Side-chain changes in an antibody Fv against a VRR-NUC domain-containing protein

The target was a VRR-NUC domain-containing protein, or one domain of it. Its site consisted of helical surfaces and adjoining loops.

Target sequence: MTYEEMKAKYCGTNIRRKPKSEEHKIQASCIRWFRLQYPQLRNILFAVPNAARRSARNGAYMKEEGMLSGVADLILLKSNRFYGALCIEMKKPGEYQRTVQKEWQKECEAAGNKYVVCRSLDDFIKVVTDYLNNM

Starting Fv: VH: QVELVQSGAEVKKPGESLKISCKGSGYTFTNYAIGWVRQAPGKGLEWMGEIDPGFDAIEYSPSFQGQVTISADKSISTAYLQWSSLKASDTAMYYCARSLVRGLGLAYWGQGTLVTVSS VL: DIALTQPASVSGSPGQSITISCTGTSSDTDELEFLSWYQQHPGKAPKLMIYEVSKRPSGVSNRFSGSKSGNTASLTISGLQAEDEADYYCSSGKETPYYRVFGGGTKLTVL

Structure prediction before any mutation:
Amino acid sequence: MTYEEMKAKYCGTNIRRKPKSEEHKIQASCIRWFRLQYPQLRNILFAVPNAARRSARNGAYMKEEGMLSGVADLILLKSNRFYGALCIEMKKPGEYQRTVQKEWQKECEAAGNKYVVCRSLDDFIKVVTDYLNNM
Amino acid sequence: QVELVQSGAEVKKPGESLKISCKGSGYTFTNYAIGWVRQAPGKGLEWMGEIDPGFDAIEYSPSFQGQVTISADKSISTAYLQWSSLKASDTAMYYCARSLVRGLGLAYWGQGTLVTVSS
Amino acid sequence: DIALTQPASVSGSPGQSITISCTGTSSDTDELEFLSWYQQHPGKAPKLMIYEVSKRPSGVSNRFSGSKSGNTASLTISGLQAEDEADYYCSSGKETPYYRVFGGGTKLTVL
């Protein structure tokens, strides 16, 4: 399955009825805030497709194309003084990382990147502004 | 305390050039964008554009694209608004402003620079 | 094409509550998510009163509150005082194309 086919299926007829979770609402607000705040970086912050929602057939196909479990929800591909990129896991209040996400976090950090968990727009604003103010 | 101090009032003739300034202090200049807002006499506020000195990035309102030049000098924490050829319709108060938290409201405003353009 | 529509004027007596509206031009509720309100006295620079629809910056009286419903944001001033007499502007932004816009302004008169 190509990215366009995955995008159509993920956002298309059979998956249009996916719940508008609290996590989704928080993440969408974060994206809107970021685009209004850093228009020069609008194409540098991007979401990584969530593999947990794929069928078994789609999952195998996407893994052959390099999809990984546990990757952060958002990547800001801009270096600062200390790190190569900022990786952000979005969680609703009271929710915690799964084991596969903790494992990916360790690899991400060992590779010289910053990894954070955000549970609100306020968390996201603080994390992103702190990161970008250290350039 | 964050402060934006603008250059003084200007009286000009049509066709003349002008560069007005906005000096920021009390904060790290490269951490925030500086916006320019126009207010014609007796009229409302108009966003003209902004500069993000940390990224050397400039955004213009479509209404002002090609009409003014926005720039900054990071070494002296100063943003500029510039015209190459003033028109009578450029007569207005010009404000610079910075957000409270990046993108969440213009909390800090300069005192304004009155530009009068008349024959 | 985003425009923010405000009434030209509003009036009230000391001690009353008044509301100033700011209506977007579309039913897109995301248009107002980060809306801010400004107060401007004659001859003075604008002052930020509300950001992110309903948040007050430090130093702004709790007599000022903000809300939104649908595509209309509202600034409410309770316990109206003479010094509240000013022009009030709402403002919001758009991502694509990138720009910001102010409403046309509302003159508040305190009788």

All structures and binding outcomes were computed rather than measured, and may be mistaken. Numbering is sequential along each chain; H: and L: mark the binder's heavy and light chains, and target residues have no prefix. The starting Fv was the first running best.

Trial 1 changed L:phenylalanine 34 to methionine and L:glutamate 95 to valine. The phenylalanine had contacted Arg32, Trp33, Leu36 and Leu121, and the glutamate Arg35 and Leu36. In predicted binding, the running best held a large advantage. The variant could not be placed reliably on the target, so no contacts explained the loss.

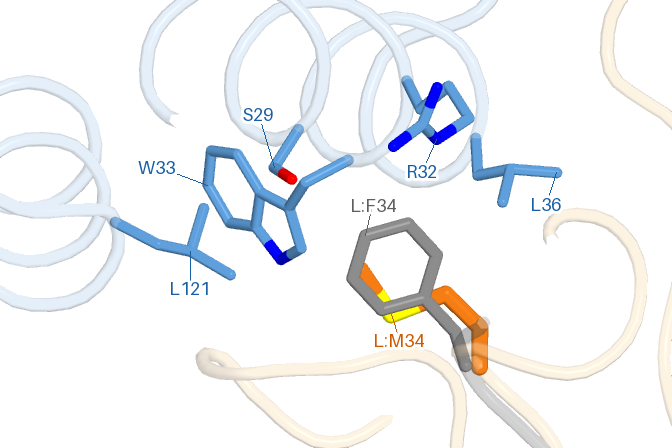
L:phenylalanine 34 to methionine near Arg32, Trp33, Leu36 and Leu121, with the old side chain gray, the new one orange and target residues blue. These views use one predicted model apiece and draw its polar contacts as dashes; the description keeps to bonds found in a majority of the models.

Trial 2 changed L:glycine 93 to alanine and L:threonine 96 to asparagine. The originals had only grazed Leu36 and Arg42, respectively. Predicted binding improved, and both changes were carried forward. Each new side chain packed against its neighbor, suggesting a closer fit. H:Phe55 also reached Leu132, H:Val101 gained a backbone hydrogen bond to Trp33, and H:Arg102 left Gln37 and Tyr38 for a salt bridge with Asp122.

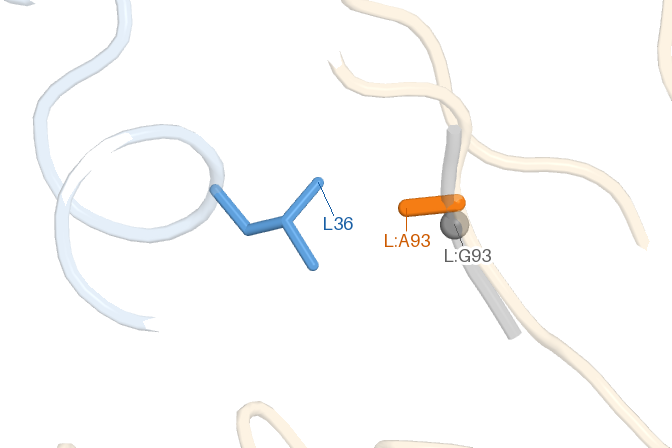
L:glycine 93 to alanine beside Leu36.

Trial 3 changed H:asparagine 31 to histidine and L:glutamate 33 to leucine. The asparagine had touched Asn133, while the glutamate had hydrogen-bonded to Ser29 and paired with Arg32. The substitutions greatly reduced predicted affinity. The histidine added a hydrogen bond to the Asn133 backbone, but Arg32 lost its salt bridges to L:Glu33 and L:Asp30, gaining one to L:Glu95. Leucine's nonpolar contact with Arg32 was probably a poor replacement for a charge.

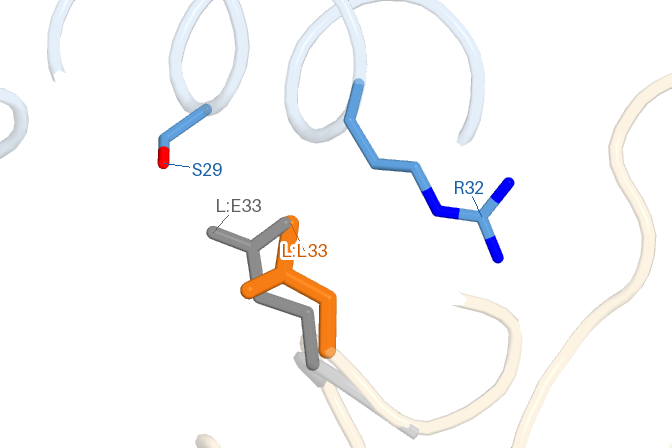
L:glutamate 33 to leucine beside Ser29 and Arg32.

Trial 4 changed H:glycine 103 to arginine and H:leucine 104 to valine. The glycine had brushed Trp33, and the leucine had rested against Trp33, Leu36 and Gln37. The binding prediction strongly favored the running best. No dependable complex emerged; a bulky arginine may not have fitted where glycine had been.

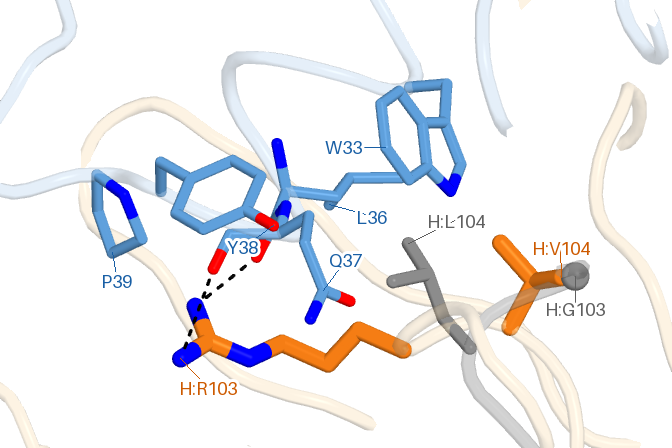
H:glycine 103 to arginine and H:leucine 104 to valine near Trp33, Leu36 and Gln37.

Trial 5 changed H:aspartate 52 to asparagine and H:serine 99 to lysine. The aspartate had hydrogen-bonded to Gln40, and the serine had scarcely reached Gln37. Modelled binding improved, and the variant became the running best. The asparagine made only faint contacts, whereas the lysine lay against Gln37 and hydrogen-bonded to the Leu36 backbone. Its longer reach plausibly helped, although neither change was tested alone.

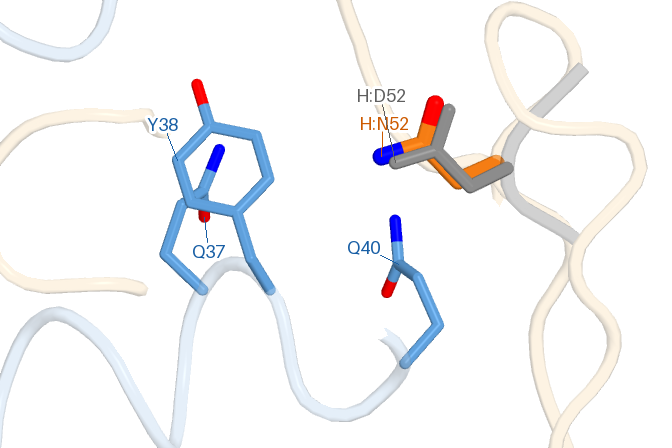
H:aspartate 52 to asparagine near Gln37, Tyr38 and Gln40.

Trial 6 changed H:arginine 102 to glutamate and L:glutamate 95 to phenylalanine. The arginine had paired with Asp122 and touched Ile125; the glutamate had paired with Arg35 and touched Arg32 and Leu36. The substitutions sharply lowered predicted affinity. The binding geometry was uncertain, but removing two salt bridges and placing an acid near Asp122 were plausible causes.

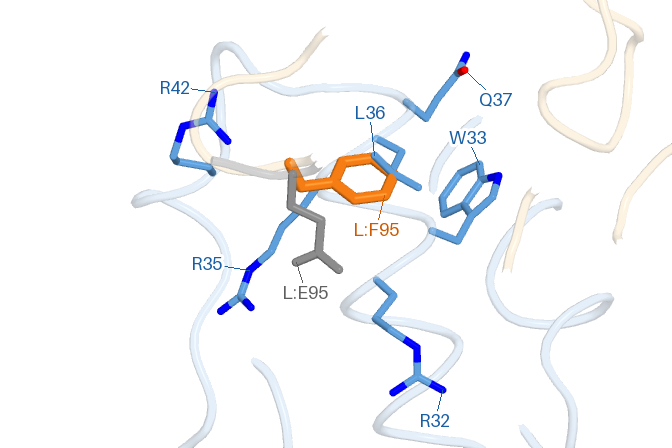
L:glutamate 95 to phenylalanine, overlaid on the earlier design's pose, near Arg32, Arg35 and Leu36.

Trial 7 changed H:asparagine 52 to tyrosine and H:arginine 102 to asparagine. The former had skimmed Gln37, Tyr38 and Gln40, and the latter had engaged Asp122 and Ile125. The advantage in predicted binding went to the running best. The tyrosine packed against Tyr38 and Gln40, and the new asparagine hydrogen-bonded to Thr129. These and other gains apparently did not offset losing the Asp122 salt bridge and the contacts of H:Phe55 with Tyr38 and Leu132.

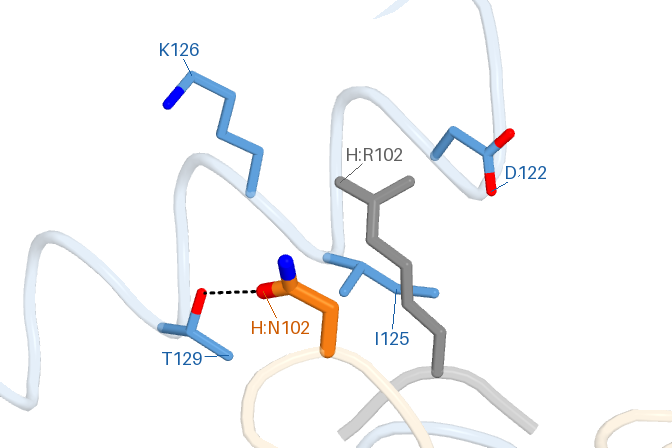
H:arginine 102 to asparagine near Asp122, Ile125 and Thr129.

Trial 8 changed H:glycine 54 to leucine and L:asparagine 96 to isoleucine. In the running best, these residues only grazed Met135 and Arg42, respectively. Predicted binding was essentially unchanged, and neither change was kept. The isoleucine settled against Arg35 and Arg42 while the leucine made little contact, suggesting that both positions were peripheral.

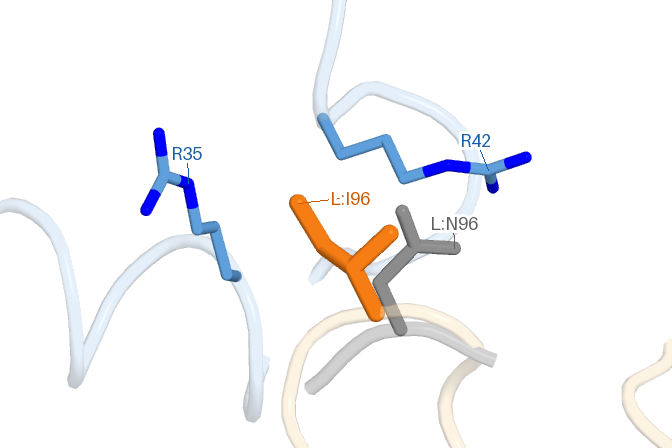
L:asparagine 96 to isoleucine beside Arg35 and Arg42.

Trial 9 changed H:asparagine 52 to valine and H:lysine 99 to threonine. The asparagine had sat loosely near Gln40, and the lysine had engaged Leu36 and Gln37. The pair greatly reduced computed affinity. Valine contacted Gln40, but threonine, probably too short, lost the hydrogen bond to the Leu36 backbone. H:Phe55 also left Tyr38 and Leu132.

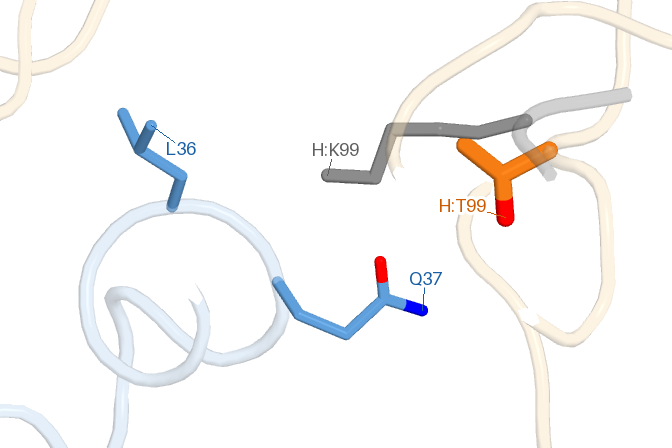
H:lysine 99 to threonine beside Leu36 and Gln37.

Trial 10 changed L:glutamate 52 to tyrosine and L:glutamate 95 to tryptophan. The first had brushed Leu121, and the second had contacted Arg32, Arg35 and Leu36. Predicted binding was roughly tied, and the running best stayed. Tyrosine packed against Leu121 and tryptophan against Arg35 and Arg42, while H:Glu59 paired with Arg42. These gains may have balanced the lost Arg35 salt bridge.

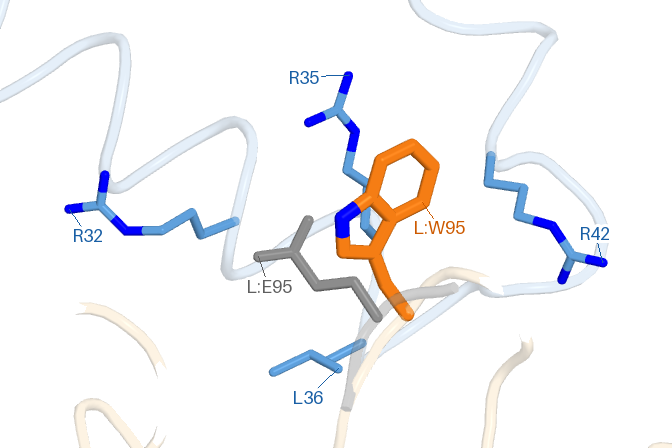
L:glutamate 95 to tryptophan near Arg32, Arg35, Leu36 and Arg42.

Trial 11 changed H:alanine 57 to glutamine and L:glutamate 95 to glycine. The alanine had touched Gln40, and the glutamate Arg32, Arg35 and Leu36. Modelled binding deteriorated severely. Glutamine kept the Gln40 contact, so the likelier cause was glycine, which gave up both packing and the Arg35 salt bridge.

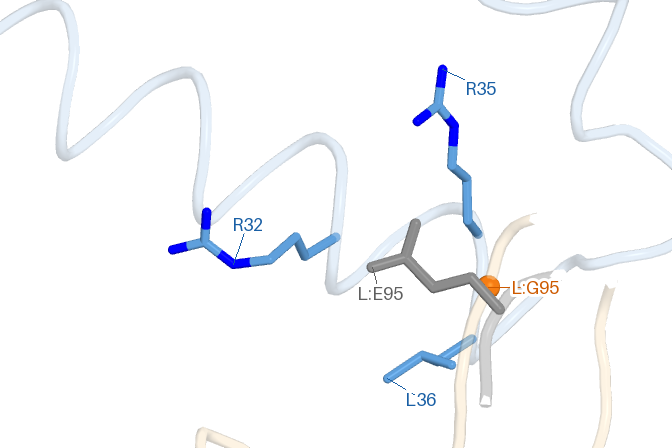
L:glutamate 95 to glycine near Arg32, Arg35 and Leu36.

Trial 12 changed L:alanine 93 to serine and L:asparagine 96 to serine. By then, the two made only light contact with Leu36 and Arg42, respectively. The substitutions were about neutral for predicted affinity and were not kept. L:Ser93 still grazed Leu36 and L:Ser96 had no stable contact, so there had probably been little to lose.

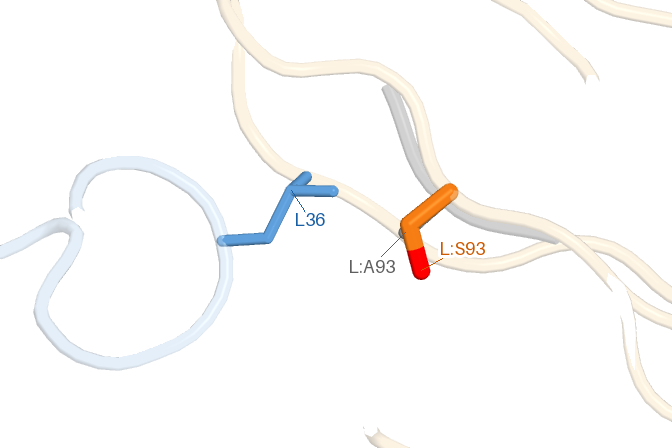
L:alanine 93 to serine beside Leu36.

Trial 13 changed H:glycine 54 to glutamine and H:lysine 99 to threonine. The glycine had skimmed Met135, and the lysine had engaged Leu36 and Gln37. The running best led by a wide margin in predicted binding. Glutamine hardly reached Leu132, the Leu36 hydrogen bond disappeared, and H:Phe55 again left Tyr38 and Leu132. The resemblance to trial 9 implicated the shared threonine.

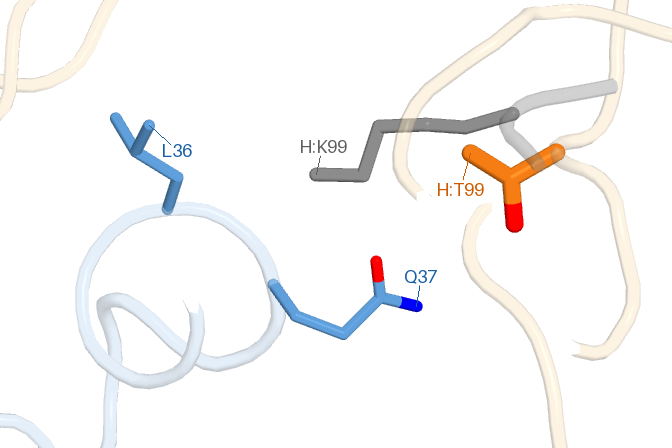
H:lysine 99 to threonine with Leu36 and Gln37.

Trial 14 changed H:asparagine 52 to isoleucine and L:glutamate 33 to aspartate. The asparagine had lain loosely by Tyr38, and the glutamate had bonded to Ser29 and Arg32. Computed binding deteriorated. Isoleucine packed against Tyr38, but aspartate lost both polar interactions, suggesting that the acid needed length as well as charge.

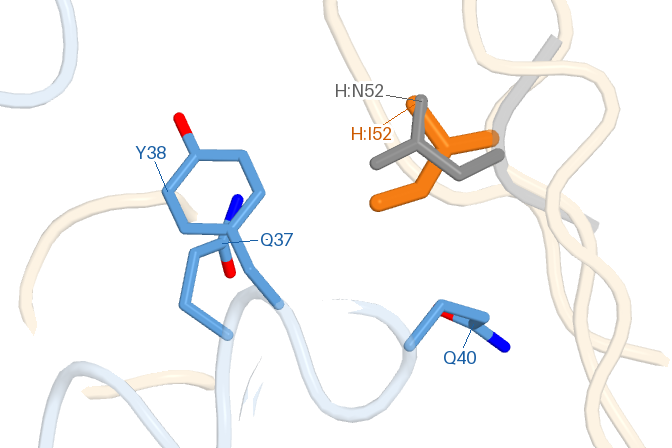
H:asparagine 52 to isoleucine near Gln37, Tyr38 and Gln40.

Trial 15 changed H:phenylalanine 55 to valine and L:glutamate 95 to tyrosine. The phenylalanine had spanned Tyr38, Gln40, Leu41, Leu132 and Met135, and the glutamate had paired with Arg35. The substitutions reduced predicted affinity. Valine retained only Gln40, while tyrosine contacted Arg35 and Arg42, as the tolerated tryptophan had. Lost hydrophobic packing from H:Phe55 was therefore the likelier cause.

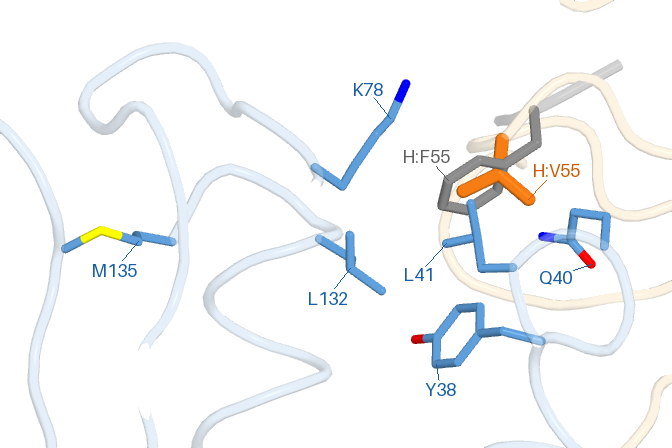
H:phenylalanine 55 to valine near Tyr38, Gln40, Leu41, Leu132 and Met135.

Trial 16 changed H:leucine 104 to valine and L:aspartate 30 to glutamate. The leucine had touched Trp33, Leu36 and Gln37, and the aspartate had paired with Arg32. The binding prediction was about even, leaving the running best in place. Valine lost only Trp33, glutamate paired with Lys20 while still touching Arg32, and H:Glu59 paired with Arg42. Tolerance of valine here pointed to H:Arg103 as the problem in trial 4.

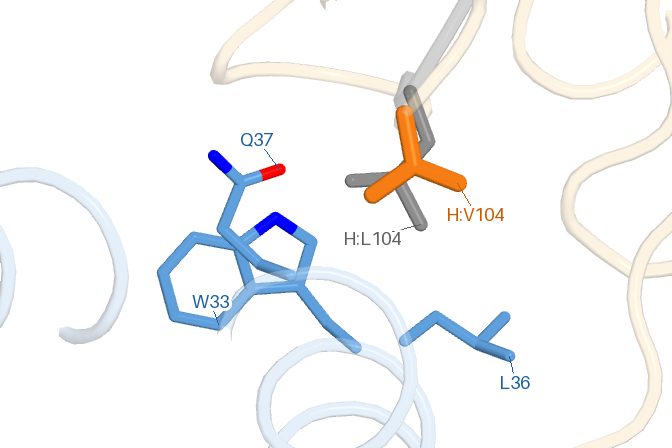
H:leucine 104 to valine near Trp33, Leu36 and Gln37.

The best design overall came from trial 5 and carried H:Asn52, H:Lys99, L:Ala93 and L:Asn96. Its predicted binding was far better than that of the starting Fv, and its interface was modelled with confidence.

Final Fv: VH: QVELVQSGAEVKKPGESLKISCKGSGYTFTNYAIGWVRQAPGKGLEWMGEINPGFDAIEYSPSFQGQVTISADKSISTAYLQWSSLKASDTAMYYCARKLVRGLGLAYWGQGTLVTVSS VL: DIALTQPASVSGSPGQSITISCTGTSSDTDELEFLSWYQQHPGKAPKLMIYEVSKRPSGVSNRFSGSKSGNTASLTISGLQAEDEADYYCSSAKENPYYRVFGGGTKLTVL

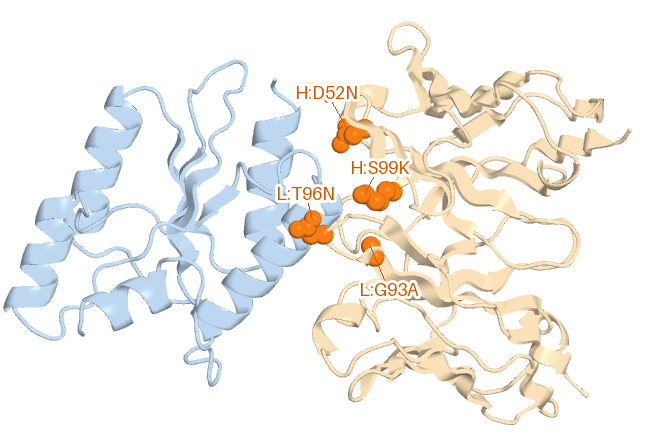
The final complex, with the target pale blue, the binder pale orange and side chains that differ from the start as orange spheres.

Because changes came in pairs, preferences at single positions remained inferences. In the light chain, the predictions favored acids facing Arg32, namely L:Asp30 and the longer L:Glu33, with the L:Phe34 ring against Trp33, Leu36 and Leu121. Beside Arg35 they favored L:Glu95, although tryptophan was tolerated alongside L:Tyr52. In the heavy chain, they favored a long hydrogen-bond donor reaching the Leu36 backbone (H:Lys99), a positive charge facing Asp122 (H:Arg102), an aromatic ring spanning Tyr38 and Leu132 (H:Phe55), and an aliphatic side chain against Leu36 (H:Leu104). They disfavored variants that shortened H:Lys99, H:Phe55 or L:Glu33, removed the L:Glu95 side chain, gave up the charge of H:Arg102 or L:Glu33, replaced H:Gly103 with arginine, or put hydrophobic residues in place of H:Asn52.